Client: Which surface of the target does this nanobody cover?

Consultant: It covers a strand, neighboring helices and nearby loops of a Burkholderiales toxin from the RelE/ParE family of type II toxin-antitoxin systems. Every structure and outcome we discuss is computed, not measured.

Client: Here is the target: MHTSGPHITTLKRLPRFERDYKSLSSKLQQAVAAAVADLMKHPIPNSRRLHSLRGHRNPKIFTIDVMSNHAYKISFEIDGETAILRRVATHKHIDDAP

And here is the starting nanobody: EVQLQASGGGLVQAGGSLRLSCAASRSISDFFVVGWYRQAPGKQRELVASITRFGMIVYPDSVKGRFAISRDNAENTVYLQMNSLKPEDTAVYYCNTEDEDGRSFWGQGTQVTVSS

Predicted structure:
Amino acid sequence: MHTSGPHITTLKRLPRFERDYKSLSSKLQQAVAAAVADLMKHPIPNSRRLHSLRGHRNPKIFTIDVMSNHAYKISFEIDGETAILRRVATHKHIDDAP
Amino acid sequence: EVQLQASGGGLVQAGGSLRLSCAASRSISDFFVVGWYRQAPGKQRELVASITRFGMIVYPDSVKGRFAISRDNAENTVYLQMNSLKPEDTAVYYCNTEDEDGRSFWGQGTQVTVSS
């Protein structure tokens, strides 16, 4: 049995992520914290729809969904076993400026 | 530069509780993320709880529902309440902070040993 996908044991955050988080409603903040916790599962749950963003290779930028309606996403980089959280925003904002 | 001092470890029977403390030499509320990590022999260091200056709290599944991180800004101290302890929680526990530049600072570890 083998598990594919990243194995995240450490979290880092860009200042932009913390500002984005601060601006969210309490309910969205709870959803974000749950999504971030799911990054540390191996494998990351399929419901989070982990994938890399097209056109972003240096560094590669990945996203996961915050909510089941797919309205909000978290963008992050992976460096070894570290996820570096970049932004949390609407799907369209993440696509435009991850 | 911040200095961190973790304490509160010890030997406890399975099902028991411990409370770890991490005292910081500077205010923890303004510029830092504080986390607790643990490392068992032969294993990689792993996050067990974090709290940011804006209040985001994260737990991995292995401890969710059993561990609770909290902070006391007046005392510049972060706590880890550890309940329903299991032998697999045995590890050296470290507190950690990050500055705005992403640099990590680590305290001395405190040993937690959970016997069956």
């Amino acid at each position: 049995m083998h598990t594919s996908g990243p194995h995240i044991t450490t979290l880092k955050r860009l200042p932009r992520f913390e500002r984005d988080y601060k601006s969210l409603s309490s309910k969205l903040q709870q959803a974000v914290a749950a999504a971030v916790a799911d990054l540390m599962k191996h494998p990351i749950p399929n419901s989070r729809r982990l994938h890399s963003l097209r056109g972003h290779r240096n560094p590669k930028i990945f996203t996961i969904d915050v909510m089941s309606n797919h309205a909000y996403k978290i963008s992050f980089e992976i460096d070894g076993e570290t996820a570096i959280l970049r932004r949390v925003a609407t799907h369209k904002h993440i696509d435009d400026a991850p | 530069e911040v200095q961190l001092q973790a304490s509160g470890g010890g030997l406890v029977q399975a099902g028991g509780s411990l409370r770890l403390s991490c005292a910081a030499s500077r205010s923890i509320s303004d510029f830092f993320v504080v986390g607790w990590y643990r490392q068992a022999p032969g294993k990689q260091r792993e996050l067990v709880a974090s709290i940011t200056r804006f209040g985001m709290i994260v737990y991995p599944d292995s401890v969710k529902g059993r561990f609770a991180i909290s902070r006391d800004n007046a005392e510049n101290t972060v706590y880890l309440q550890m309940n329903s302890l299991k032998p697999e929680d045995t590890a050296v526990y470290y507190c950690n902070t990050e500055d705005e530049d992403g640099r990590s600072f680590w305290g001395q570890g405190t040993q937690v040993t959970v016997s069956s």

Numbering runs sequentially along each chain, with no antibody scheme. Each candidate changes the binder and is compared with the running best. What does E100D do?

Consultant: Predicted affinity decreases. E100, in CDR3, only grazes the target's P15, and the shorter aspartate leaves the binder without a reliable placement. So faint a contact hardly explains the loss.

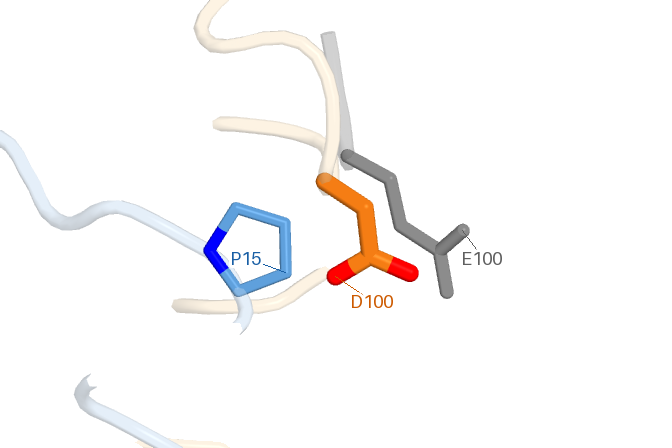
E100D near target P15, overlaid on the earlier pose, with the old side chain gray, the new one orange and the target blue. In every panel, a dashed line is a polar contact in that particular model; the text counts only contacts that most of the models share.

Client: And V58I, in CDR2?

Consultant: Predicted binding is essentially unchanged. Valine rests against the target's helical V36 and A37, and isoleucine against A33 and V36, apparently an even trade. V58 stays.

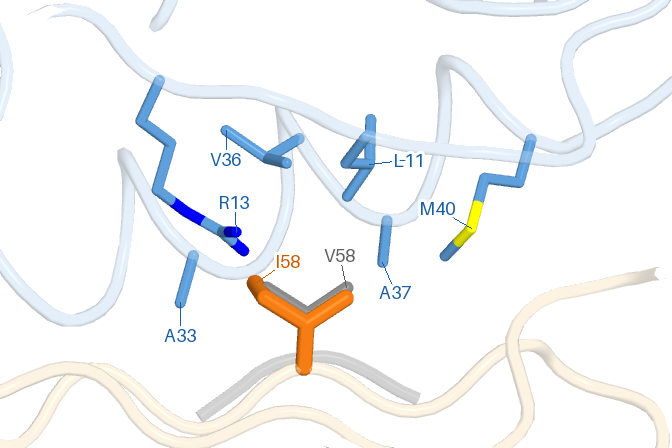
V58I beside target A33, V36 and A37.

Client: What about F54P, in the same loop?

Consultant: It is predicted to weaken binding. Phenylalanine lies against the target's E18, Y21 and K22, whereas proline gives no dependable pose. It removes the aromatic ring and restricts the backbone, and either could matter.

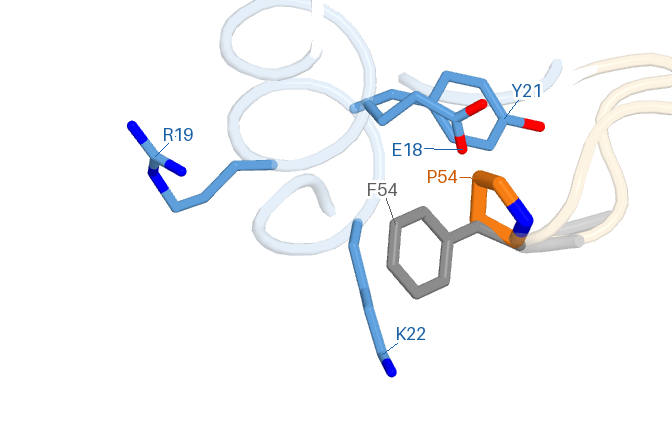
F54P with target E18, Y21 and K22.

Client: How does T52I fare?

Consultant: This candidate is expected to be a weaker binder. T52, in CDR2, touches the target's R13 and E18 and hydrogen-bonds to E18. Isoleucine has no hydroxyl for that bond, which may be why its docking is uncertain.

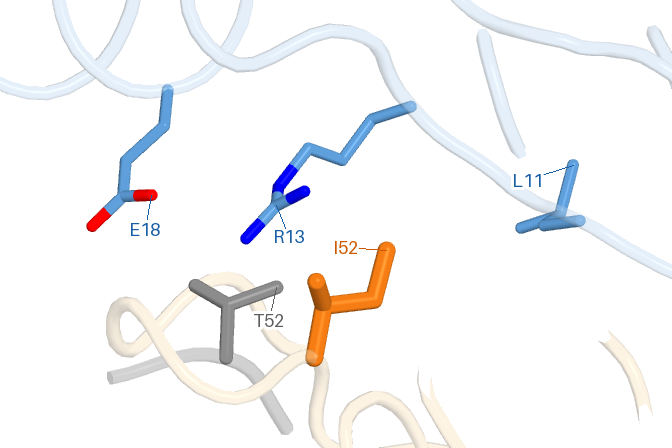
T52I near target R13 and E18.

Client: And M56I?

Consultant: Predicted affinity decreases sharply. This CDR2 methionine nestles among the target's R13, F17, Y21 and A33, and no convincing complex emerges with isoleucine. Branching next to the backbone may fit poorly there.

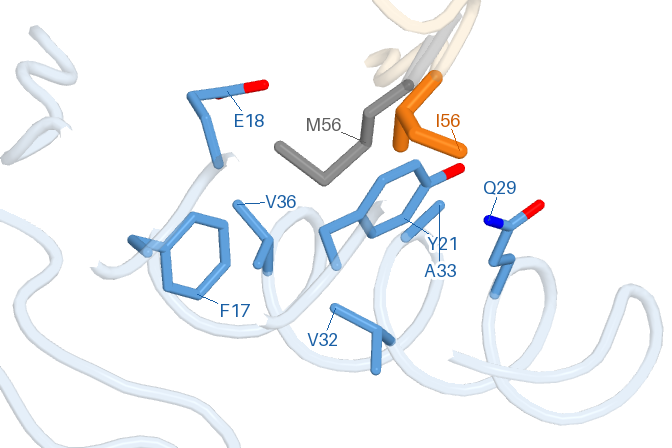
M56I overlaid on the earlier pose, near target F17, Y21 and A33.

Client: What happens with F54H?

Consultant: It is predicted to bind more tightly and becomes the running best. Histidine keeps the contact with target K22 but leaves E18 and Y21, while binder M56 exchanges target R13 for V36. The contacts give no clear reason, though a smaller, polar ring may suit these charged surroundings.

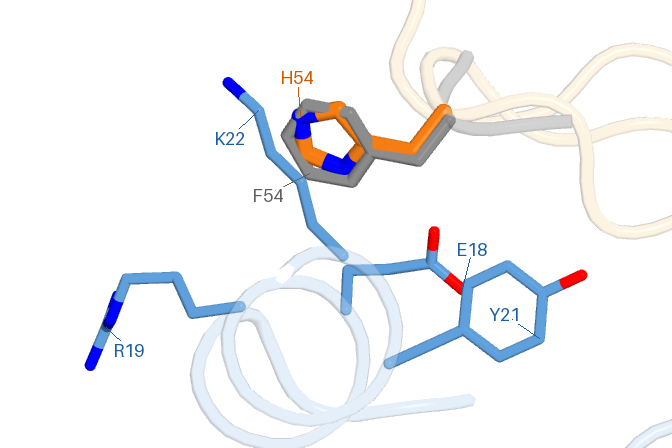
F54H with target E18, Y21 and K22.

Client: What about F32G, in CDR1?

Consultant: The change is predicted to destabilize the complex greatly. F32 spreads over the target's R13, L14, P15 and E18, and with glycine the pose is unresolved. Losing the side chain probably leaves a gap and loosens the loop.

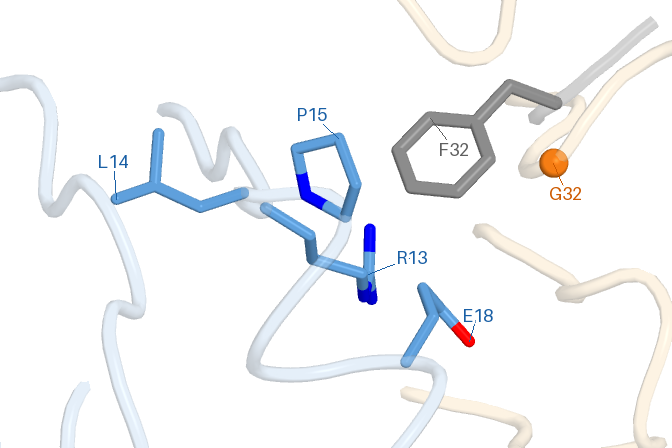
F32G beside target R13, L14, P15 and E18.

Client: And T52L?

Consultant: It is predicted to bind far more weakly, with no trustworthy pose. Like isoleucine, leucine cannot supply threonine's hydrogen bond to target E18, and its greasy bulk probably sits badly beside E18 and R13.

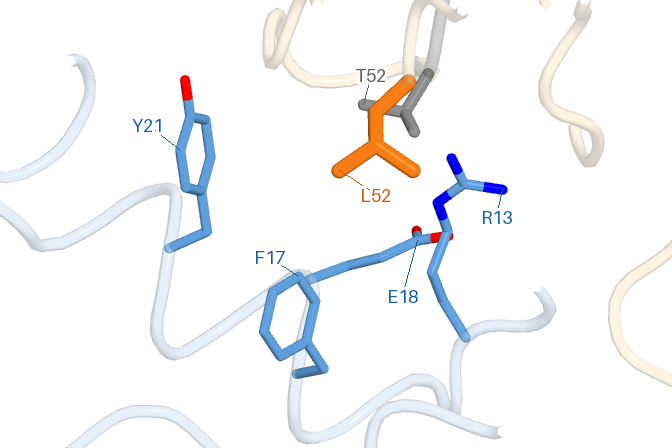
T52L near target R13 and E18.

Client: What does S104F do, in CDR3?

Consultant: Predicted affinity increases greatly, making this the running best. Serine scarcely reaches the target's K12, whereas phenylalanine lies across T10 and K12, plausibly covering the nonpolar parts of these strand residues. Binder E98 also gains a salt bridge and a hydrogen bond to target R13, the latter to its backbone. Binder H54 now touches target E18, while binder F32 leaves target L14.

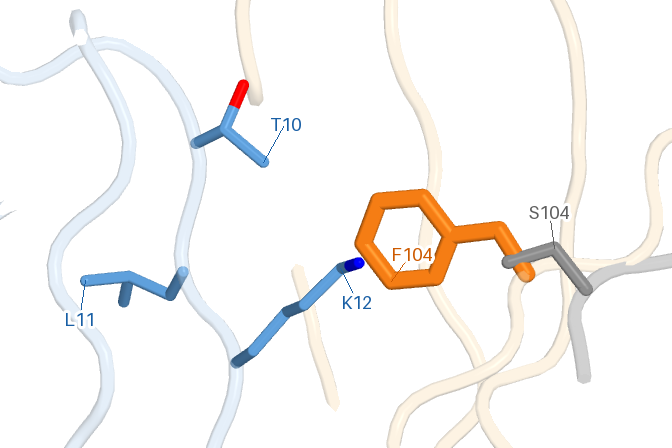
S104F with target T10, L11 and K12.

Client: How about R53K?

Consultant: Predicted affinity stays about level. Neither side chain keeps a lasting target contact from this CDR2 position, and both are positive. R53 remains.

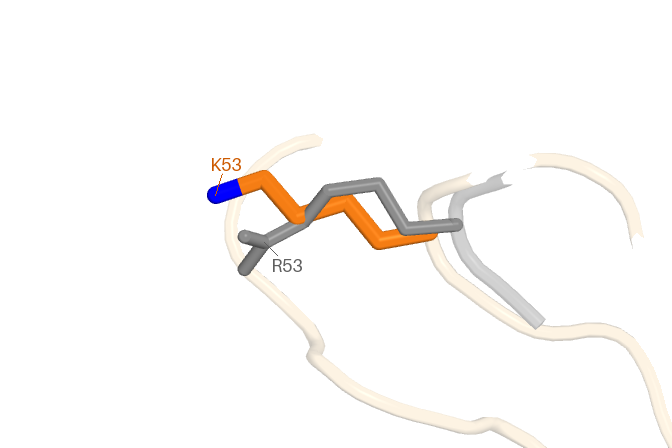
R53K, with no target residue close enough to draw.

Client: And V58I, now alongside H54 and F104?

Consultant: Again it is expected to bind about as well. Both residues touch the target's L11 and V36, and isoleucine swaps A37 for A33. The hydrophobic patch seems to accept either, and valine stays.

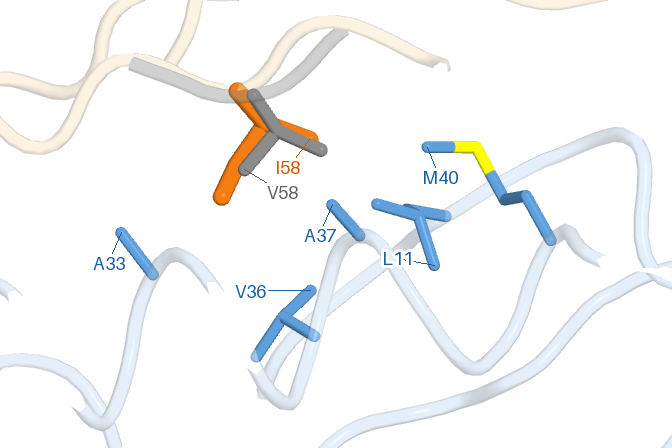
V58I among target L11, A33, V36 and A37.

Client: What about G102A, in CDR3?

Consultant: It makes little predicted difference. Alanine preserves glycine's backbone hydrogen bond to target K12 and adds a contact with that residue. Binder H54 gains a hydrogen bond to target E18, while binder D61 loses its packing against target K41. A methyl group seems tolerated, but G102 is retained.

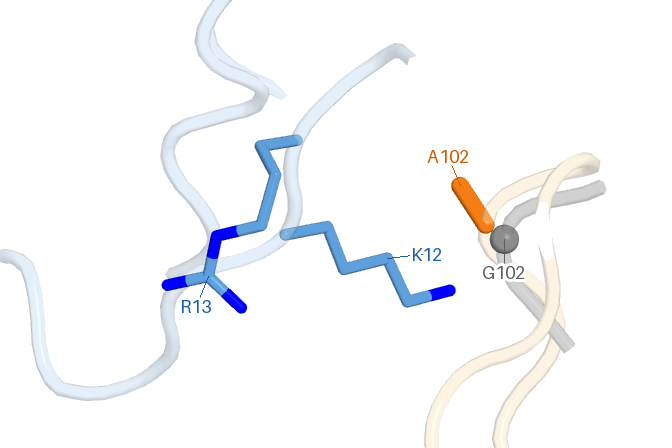
G102A beside target K12 and R13.

Client: And T52S?

Consultant: It is predicted to strengthen binding, and is carried forward as the running best. Serine keeps the hydrogen bond to target E18 while shedding threonine's packing against R13 and E18. Binder H54 gains a backbone hydrogen bond to E18 too. Dropping the methyl may let the loop settle, which fits the losses with bulkier isoleucine and leucine.

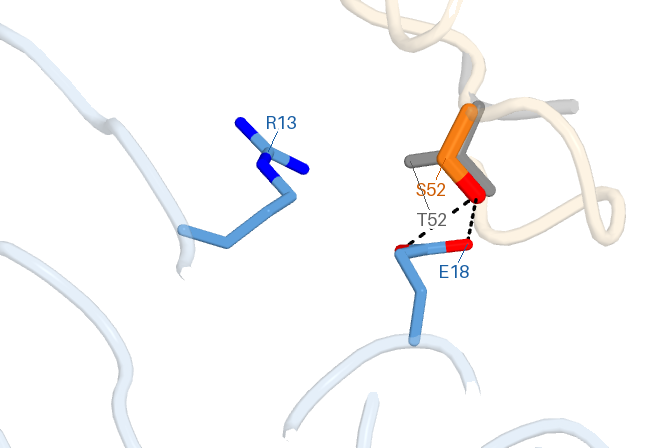
T52S with target R13 and E18.

Client: How does F104Y compare?

Consultant: It is expected to be a much weaker binder. Tyrosine still covers the target's T10 and K12 and even adds a hydrogen bond to the L11 backbone, but binder E98 loses its salt bridge to target R13. The hydroxyl may disturb the loop's fit, though the contacts hardly account for so large a drop.

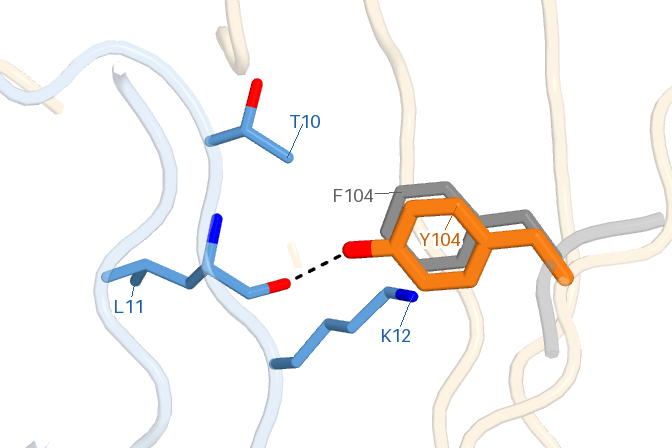
F104Y beside target T10, L11 and K12.

Client: What about M56L?

Consultant: Predicted binding holds roughly steady, so M56 stays. Leucine keeps the target's F17, Y21 and A33 but misses V36, and binder V58 loses target A37. Leucine branches farther from the backbone than isoleucine, which may be why it is tolerated.

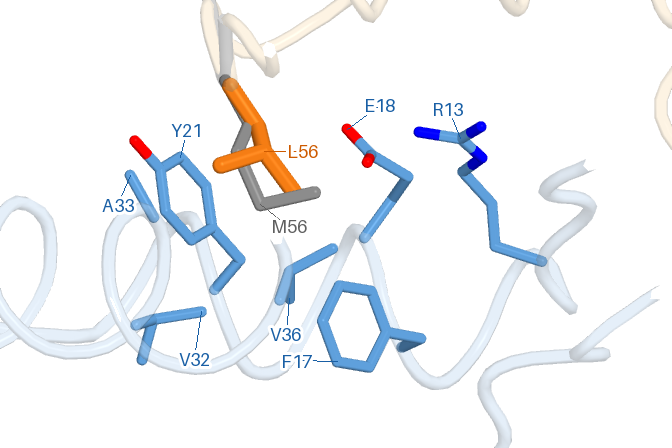
M56L among target F17, Y21, A33 and V36.

Client: And G102F?

Consultant: This candidate is predicted to bind much more weakly. The ring reaches the target's L14 and P15, but the backbone hydrogen bond to K12 disappears. So do binder H54's backbone bond to target E18, binder V58's contact with target L11 and binder E98's salt bridge to target R13. New hydrogen bonds from binder R45 and S50 to target T9 and R13, respectively, apparently cannot compensate. Unlike alanine's methyl, the ring probably shifts the interface.

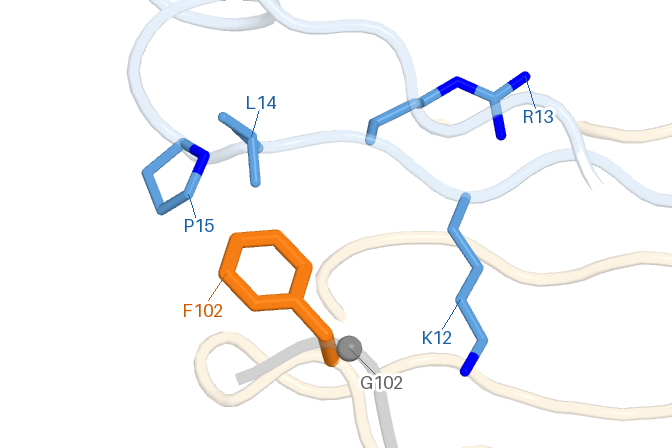
G102F near target K12, L14 and P15.

Client: What does F32I do?

Consultant: Predicted affinity is about the same, and F32 is kept. Isoleucine covers the target's R13, P15 and E18 as phenylalanine does, suggesting that hydrophobic bulk matters more than aromaticity. Binder E98 loses its salt bridge to target R13 here too, so that loss alone probably cannot explain the other drops.

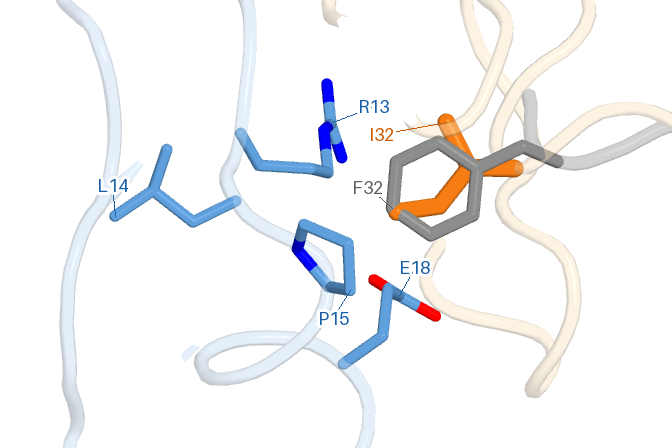
F32I with target R13, P15 and E18.

Client: Which design is best overall?

Consultant: T52S+F54H+S104F has a confidently modelled interface and is expected to be a much stronger binder than the start. Its sequence is: EVQLQASGGGLVQAGGSLRLSCAASRSISDFFVVGWYRQAPGKQRELVASISRHGMIVYPDSVKGRFAISRDNAENTVYLQMNSLKPEDTAVYYCNTEDEDGRFFWGQGTQVTVSS

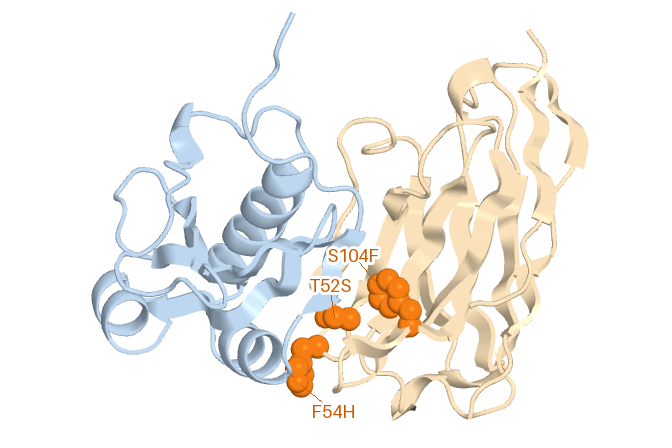
The final complex, with the target pale blue, the binder pale orange and the side chains that differ from the start as orange spheres.

Client: So what does this target want from a binder?

Consultant: Along the target's strand, the predictions favor phenylalanine at binder position 104, over T10 and K12, and glycine or alanine at 102, whose backbone bonds to K12. Around target E18 and K22, they favor a small hydroxyl side chain at 52, preferably serine, and histidine at 54.

They also favor hydrophobic cover: phenylalanine or isoleucine at 32 over target R13 and P15, methionine or leucine at 56 against target F17, Y21 and A33, and valine or isoleucine at 58 against target L11 and V36. Binder framework residues Y37, L47, P60 and D61 meet target T10, L11, M40 and K41, but their preferences are untested.

In the binder, the predictions argue against glycine at 32, bulky hydrophobes at 52, proline at 54, isoleucine at 56, aspartate at 100, phenylalanine at 102 and tyrosine at 104. Fit appears to count for more than an extra contact or hydrogen bond.